The target is a bacterial protein containing a CBS domain, and the sequence shown may be only part of the full protein. The site of interest is mostly helical, with contributions from a strand and a loop. The binder is a 64-residue miniprotein.

Target sequence: MKVASILKVKGTTVETTPPRTSIATSARLLRDKHIGALVVSEDGIGVLGIITERDIVHGLADRGPSLLDLPVSLVMTRAPVTCTPDDDIQTVMSQMTRRRLRHLPVVVGGRLQGIVSIGDVVKHRLDELETEANVLRDAFLARQ

Starting binder sequence: MSQMLKDLLELLEEYMEEDGATKEEAKEIIKEVIDDPEDIKELEKEVDKISPKVKKKLAKRKNN

The predicted pose of the binder on its target:
Amino acid sequence: MKVASILKVKGTTVETTPPRTSIATSARLLRDKHIGALVVSEDGIGVLGIITERDIVHGLADRGPSLLDLPVSLVMTRAPVTCTPDDDIQTVMSQMTRRRLRHLPVVVGGRLQGIVSIGDVVKHRLDELETEANVLRDAFLARQ
Amino acid sequence: MSQMLKDLLELLEEYMEEDGATKEEAKEIIKEVIDDPEDIKELEKEVDKISPKVKKKLAKRKNN
Repeated sequence: MKVASILKVKGTTVETTPPRTSIATSARLLRDKHIGALVVSEDGIGVLGIITERDIVHGLADRGPSLLDLPVSLVMTRAPVTCTPDDDIQTVMSQMTRRRLRHLPVVVGGRLQGIVSIGDVVKHRLDELETEANVLRDAFLARQ
Repeated sequence: MSQMLKDLLELLEEYMEEDGATKEEAKEIIKEVIDDPEDIKELEKEVDKISPKVKKKLAKRKNN
């Protein structure tokens, strides 16, 4: 299994935001798009950092409501660990668990291709197993 | 418990053991992946049964 399989389902469109975007705007974008992380990028191609729902929650706990007016660049994780579409999902999961990372930007030749989460990896594996179970169930029912 | 739920539980157990992920972190993943409330409850009960492995941090290096 490769990261490319996850991107095929999610699409290669990744949600990005400029580094001067406020935390308040970033939180609204995360909510409205139903995503847990944004890639911070000037041009949608280069990766400056990553900002997550978890980062915002922790930032609010640390700094209080004044966090909401700060630019995302002051809160984001800089130089995040990345992966490629050709990376194996099991290798990516091992990297994420060992480094305690919940999201990885997907990058080829310095160019952003997407983003994967630990939930994406687990869900893709479970969807494959469910498909296998459905095939077996359908074969059983056909014998009736 | 379905084989799918058993496979998820095994992955979560590895996550907790290998990286010291908390029970709360494992439960967050369950809720992200599983839609059925009864399956969520069942998995959360199983996660609560997993022994803490907090003393394995030093022993997890492959250069024992």

Every structure and binding outcome described here is computed rather than measured. The starting binder, initially the best design so far, has no reliably predicted position on the target.

## Trial 1: E25R

Adding E25R to the binder should make binding weaker. The change reverses a charge in the binder's second helix, but neither version docks convincingly, so no contact explains the loss.

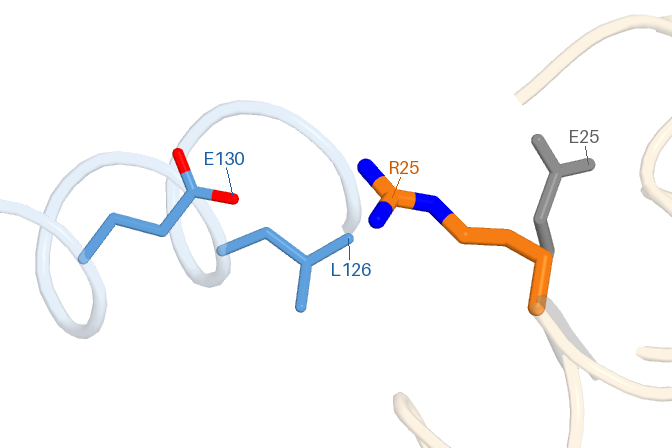
E25R near target Leu126 and Glu130, with the old binder overlaid on the new pose, the old side chain gray, the new one orange and target residues blue. Throughout, dashed lines are the polar contacts of just the one model drawn; the discussion ignores those that don't recur across predictions.

## Trial 2: E32R

E32R on the target: probable impairment. This is the same charge reversal two turns further along the helix, and the binder's placement remains uncertain.

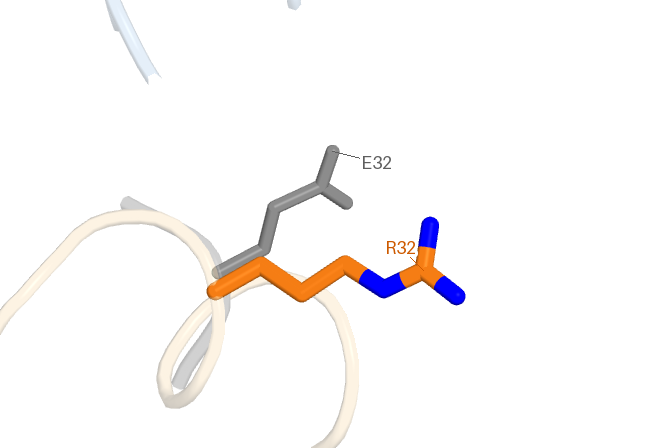
E32R, with the old binder overlaid on the new pose and no target residue close enough to draw.

## Trial 3: I29N

I29N is predicted to weaken binding. A hydrophobic side chain in the second helix becomes a polar one less suited to burial, though no dependable pose shows whether that is the cause.

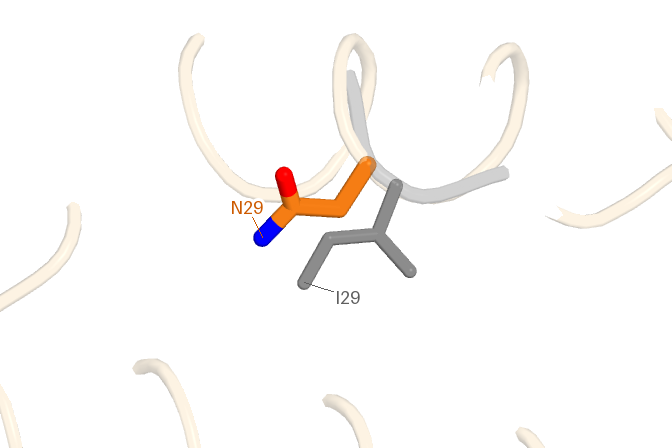
I29N, with the old binder overlaid on the new pose and no target residue within drawing range.

## Trial 4: D19W

Probably, D19W leaves the binder holding the target about as tightly. A large aromatic ring replaces the acid at the end of the first helix without settling the binder's position. The change is not kept.

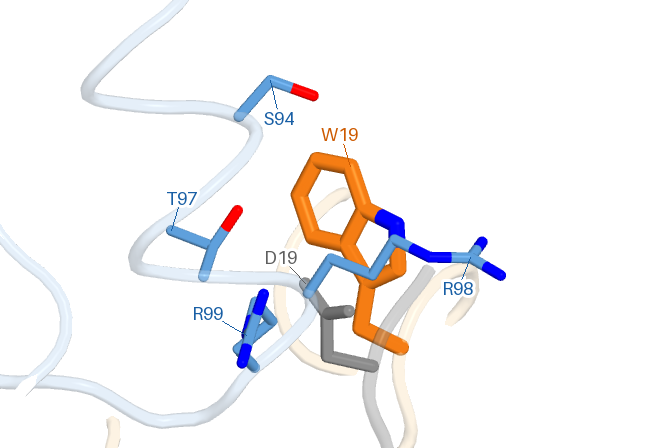
D19W beside target Ser94, Thr97, Arg98 and Arg99.

## Trial 5: V33W

If the binder undergoes V33W, its complex with the target is expected to form less readily. Tryptophan adds considerable bulk to the second helix, but there are no trustworthy contacts to interpret.

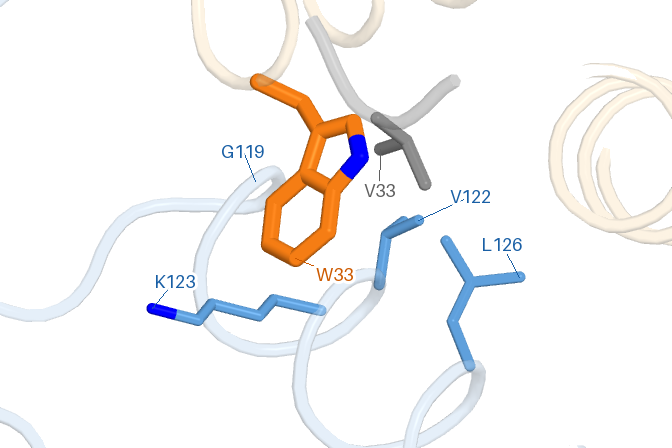
V33W beside target Gly119, Val122, Lys123 and Leu126.

## Trial 6: D19N

The sequence containing D19N is predicted to bind about as tightly as before. Asparagine keeps the shape of aspartate without its charge. Docking stays unresolved, and the change is set aside.

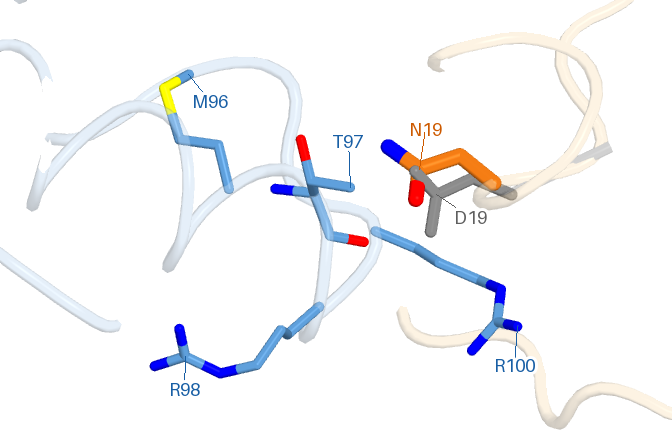
D19N near target Met96, Thr97, Arg98 and Arg100, with the old binder overlaid on the new pose.

## Trial 7: E32Q

Adding E32Q should make binding weaker. Neutralizing the binder's Glu32, like reversing its charge, is unfavorable. This suggests that the acid is useful, although no reliable pose shows how.

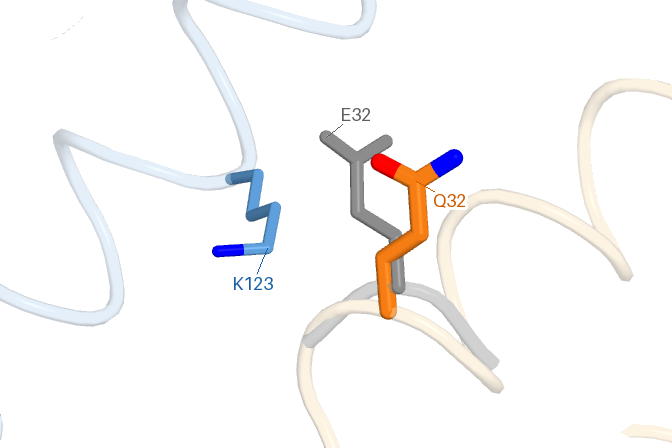
E32Q near target Lys123, with the old binder overlaid on the new pose.

## Trial 8: E28R and E32L

E28R with E32L on the target: probable impairment. The second helix loses two acids and the binder still has no clear placement, so neither change can be singled out. The starting sequence remains the best design so far.

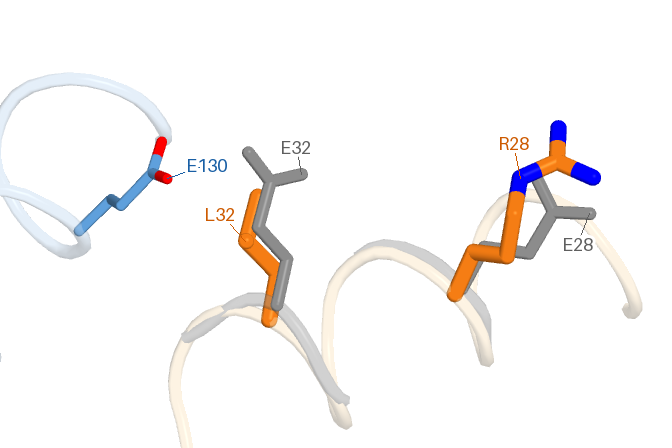
E28R and E32L, with target Glu130 drawn and the old binder overlaid on the new pose.

## Trial 9: D7L

D7L is predicted to improve binding. The binder now takes a defined position, with Leu7 in its first helix resting against target Leu129 and Glu130. Leucine can cover the nonpolar parts of both side chains, whereas an aspartate here would presumably be repelled by the glutamate. D7L is carried forward.

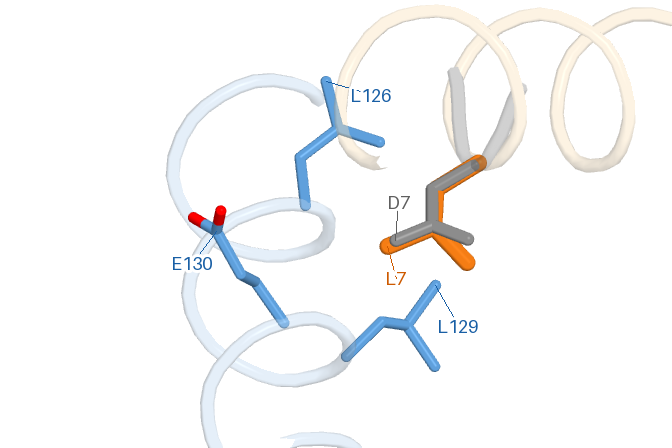
D7L beside target Leu126, Leu129 and Glu130.

## Trial 10: L8I

Probably, L8I leaves the binder holding the target far less tightly. The binder's Leu8 lies against target Leu126, and with isoleucine the defined pose disappears. The two residues are equal in size, but isoleucine branches nearer the backbone, which may spoil the fit or the helix.

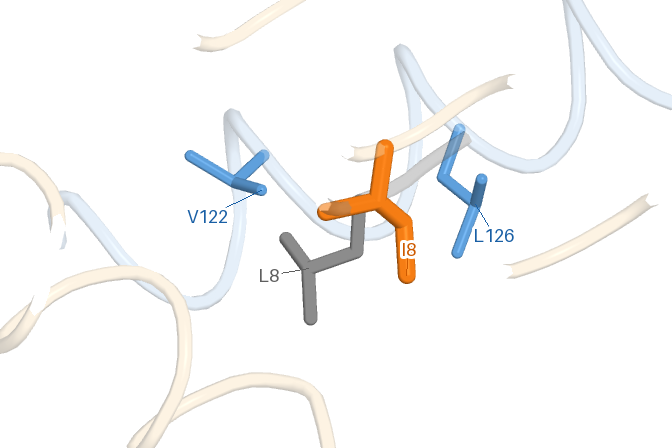
L8I beside target Val122 and Leu126.

## Trial 11: E25V and E32R

If the binder undergoes E25V and E32R, its complex is expected to form far less readily. In the best design so far, Glu25 makes a salt bridge with target Arg100, while Glu32 rests on target Gly119 and hydrogen-bonds to its backbone. The variant no longer docks reliably. E32R alone is unfavorable in the starting sequence, but its share of this loss is unknown.

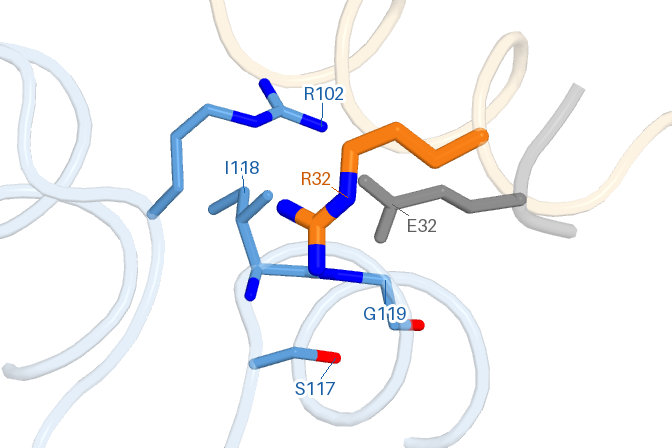
E32R near target Arg102, Ser117, Ile118 and Gly119, with the variant overlaid on the earlier design's pose.

## Trial 12: A21L

The sequence containing A21L is predicted to bind far more tightly. Ala21, in the loop between the binder's first two helices, only grazes target Arg100, whereas the longer leucine packs against target Thr97.

Other contacts shift too. The binder's Gln3 gains a hydrogen bond to target Asn134, its Tyr15 moves from target Thr97 to Met93 and Ser94, and its Leu11 leaves target Leu126. The gain may therefore reflect better seating of the whole binder as well as the new hydrophobic contact. A21L joins D7L in the best design so far.

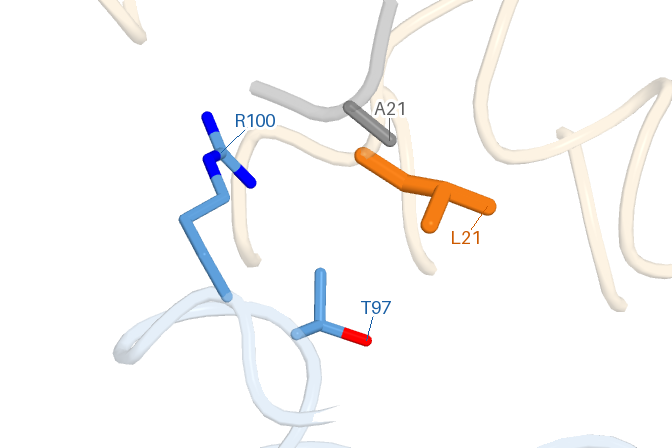
A21L beside target Thr97 and Arg100.

## Trial 13: Y15W

Adding Y15W should make binding weaker. In the first helix, tryptophan keeps tyrosine's contact with target Met93, gives up Ser94 and reaches Ile118 and Val122. It also hydrogen-bonds to target Thr97 and the Met93 backbone.

However, the binder's Asp19 stops packing on target Arg98, its Glu25 stops packing on target Arg100, and its Gly20 backbone loses a hydrogen bond to that same arginine. The larger ring seems to gain its contacts at its neighbors' expense.

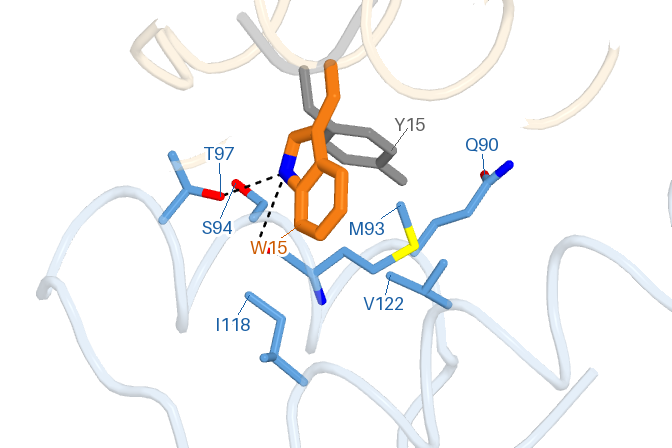
Y15W among target Met93, Ser94, Thr97, Ile118 and Val122.

## Trial 14: E25R

E25R on the target, now alongside D7L and A21L: probable severe impairment. Arg25 still touches target Arg100 and hydrogen-bonds to the backbone of target Met96 and Leu101, but the salt bridge is gone, as is the binder's Gly20 hydrogen bond. The new positive charge sits close to target Arg102, and repulsion plausibly outweighs the added bonds.

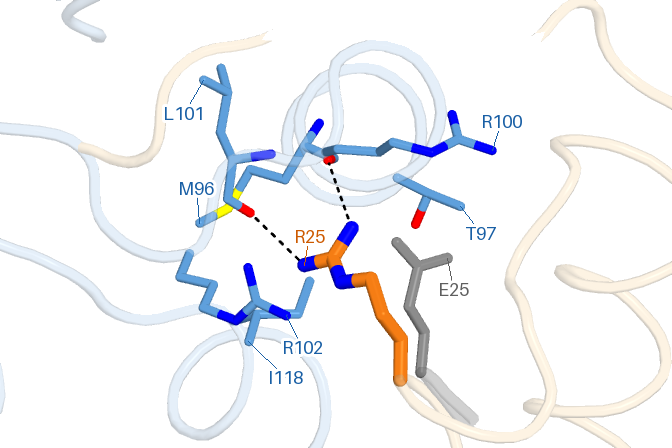
E25R beside target Met96, Arg100, Leu101 and Arg102.

## Trial 15: Y15W and D19Y

Y15W with D19Y is predicted to weaken binding greatly. Trp15 again reaches target Ile118 and Val122. Tyr19 lies on target Met93, Ser94 and Thr97, but lacks the aspartate's hydrogen bond to Ser94 and contact with Arg98. The binder also loses its Gly20 hydrogen bond and its Val33 contact with target Gly119.

The pair fares worse than Y15W alone, suggesting that Asp19 matters in this docked arrangement, even though replacing it makes little difference in the starting sequence.

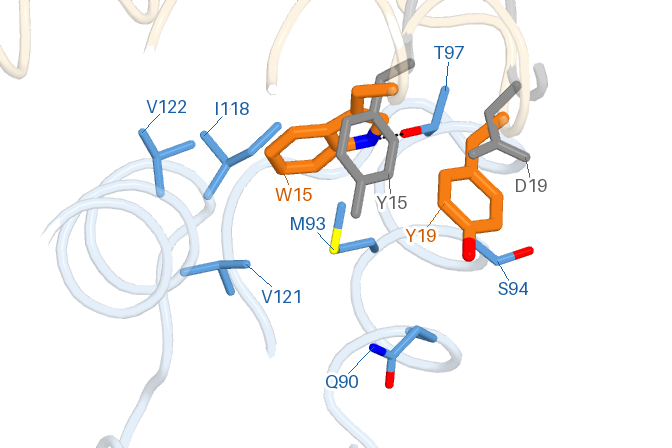
Y15W and D19Y among target Met93, Ser94, Thr97, Ile118 and Val122.

## Trial 16: M4A and E28K

Probably, M4A with E28K leaves the binder holding the target far less tightly. The binder's Met4 packs on target Leu126 and its Glu28 pairs with target Arg102, but the variant has no dependable pose. Alanine offers less packing surface and lysine would face a like charge, so either could be responsible.

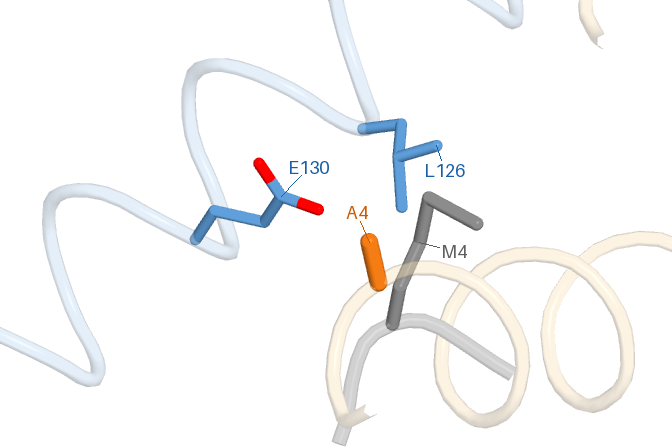
M4A beside target Leu126 and Glu130.

## Trial 17: M4R and E28D

If the binder undergoes M4R and E28D, its complex is expected to form more readily. Like methionine, Arg4 lies against target Leu126, but it also packs on Glu130 and forms salt bridges with Asp127 and Glu130. The shorter Asp28 keeps the bridge to target Arg102, packs against it and adds a bridge to Arg54. The binder's Tyr15 loses contact with target Ser94.

Both changes complement the local charge, and their contributions cannot be separated. Both are carried forward.

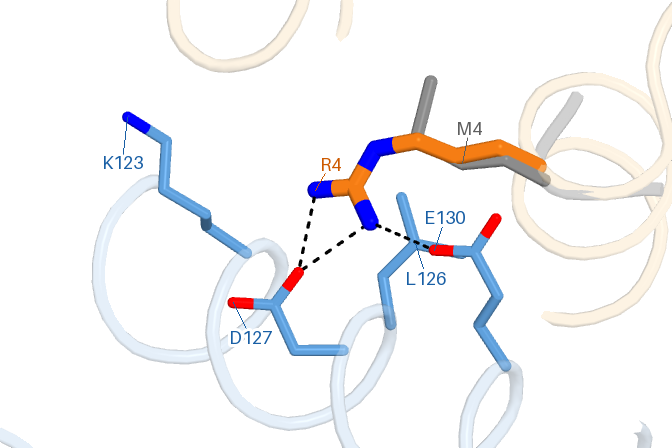
M4R beside target Lys123, Leu126, Asp127 and Glu130.

## Trial 18: E25Y

The sequence containing E25Y is predicted to bind about as tightly as the best design so far. Tyrosine gives up the salt bridge to target Arg100, but packs against Arg100, Arg102 and Ile118 and hydrogen-bonds to the Leu101 backbone.

The binder's Leu11 and Tyr15 gain packing, while its Gly20 and Glu32 lose hydrogen bonds and Asp28 loses packing on target Arg102. Gains and losses apparently balance, so the salt bridge seems replaceable. Glu25 is retained.

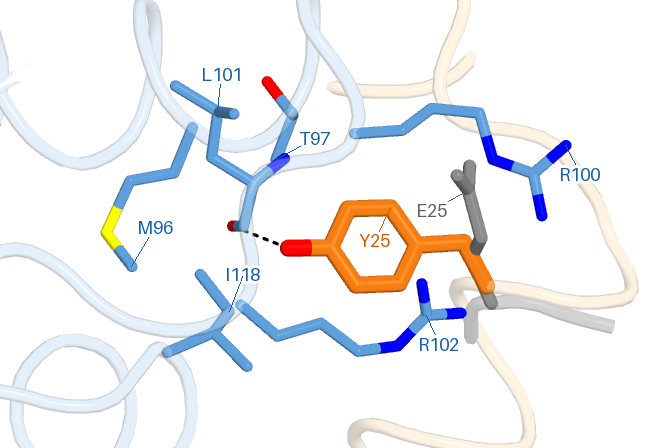
E25Y beside target Arg100, Leu101, Arg102 and Ile118.

## What the predictions favor

The best design overall carries M4R, D7L, A21L and E28D. It has a confidently modelled interface and is predicted to bind far better than the starting sequence.

Final binder sequence: MSQRLKLLLELLEEYMEEDGLTKEEAKDIIKEVIDDPEDIKELEKEVDKISPKVKKKLAKRKNN

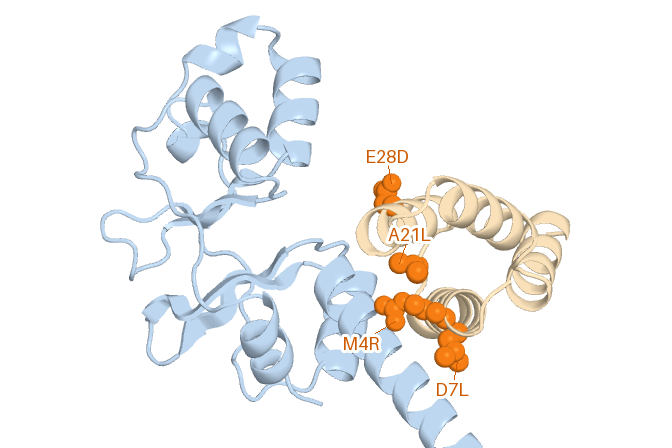
The whole final complex, with the target pale blue, the binder pale orange and the side chains that differ from the start as orange spheres.

The predictions favor a hydrophobic middle with matched charges on either side. Leucines at binder positions 7, 8 and 11 cover the target helix around Arg125, Leu126 and Leu129, and a leucine at 21 covers target Thr97. The binder's Tyr15 rests on target Met93, while its Ile29 and Val33 cover target Ile118, Gly119 and Val122.

On one side, target Asp127 and Glu130 suit a long, positive side chain at binder position 4. On the other, target Arg54, Arg98, Arg100 and Arg102 suit acids at binder positions 19, 25 and 28, with tyrosine an equal alternative at 25. The binder's Glu32 hydrogen-bonds to target Ser117 and is favored over glutamine or arginine in the starting sequence, although its final position is near the like-charged target Asp120.

The predictions argue against positive charge facing the target's arginines, aspartate at binder position 7, isoleucine at 8, asparagine at 29, and tryptophan at 15 or 33.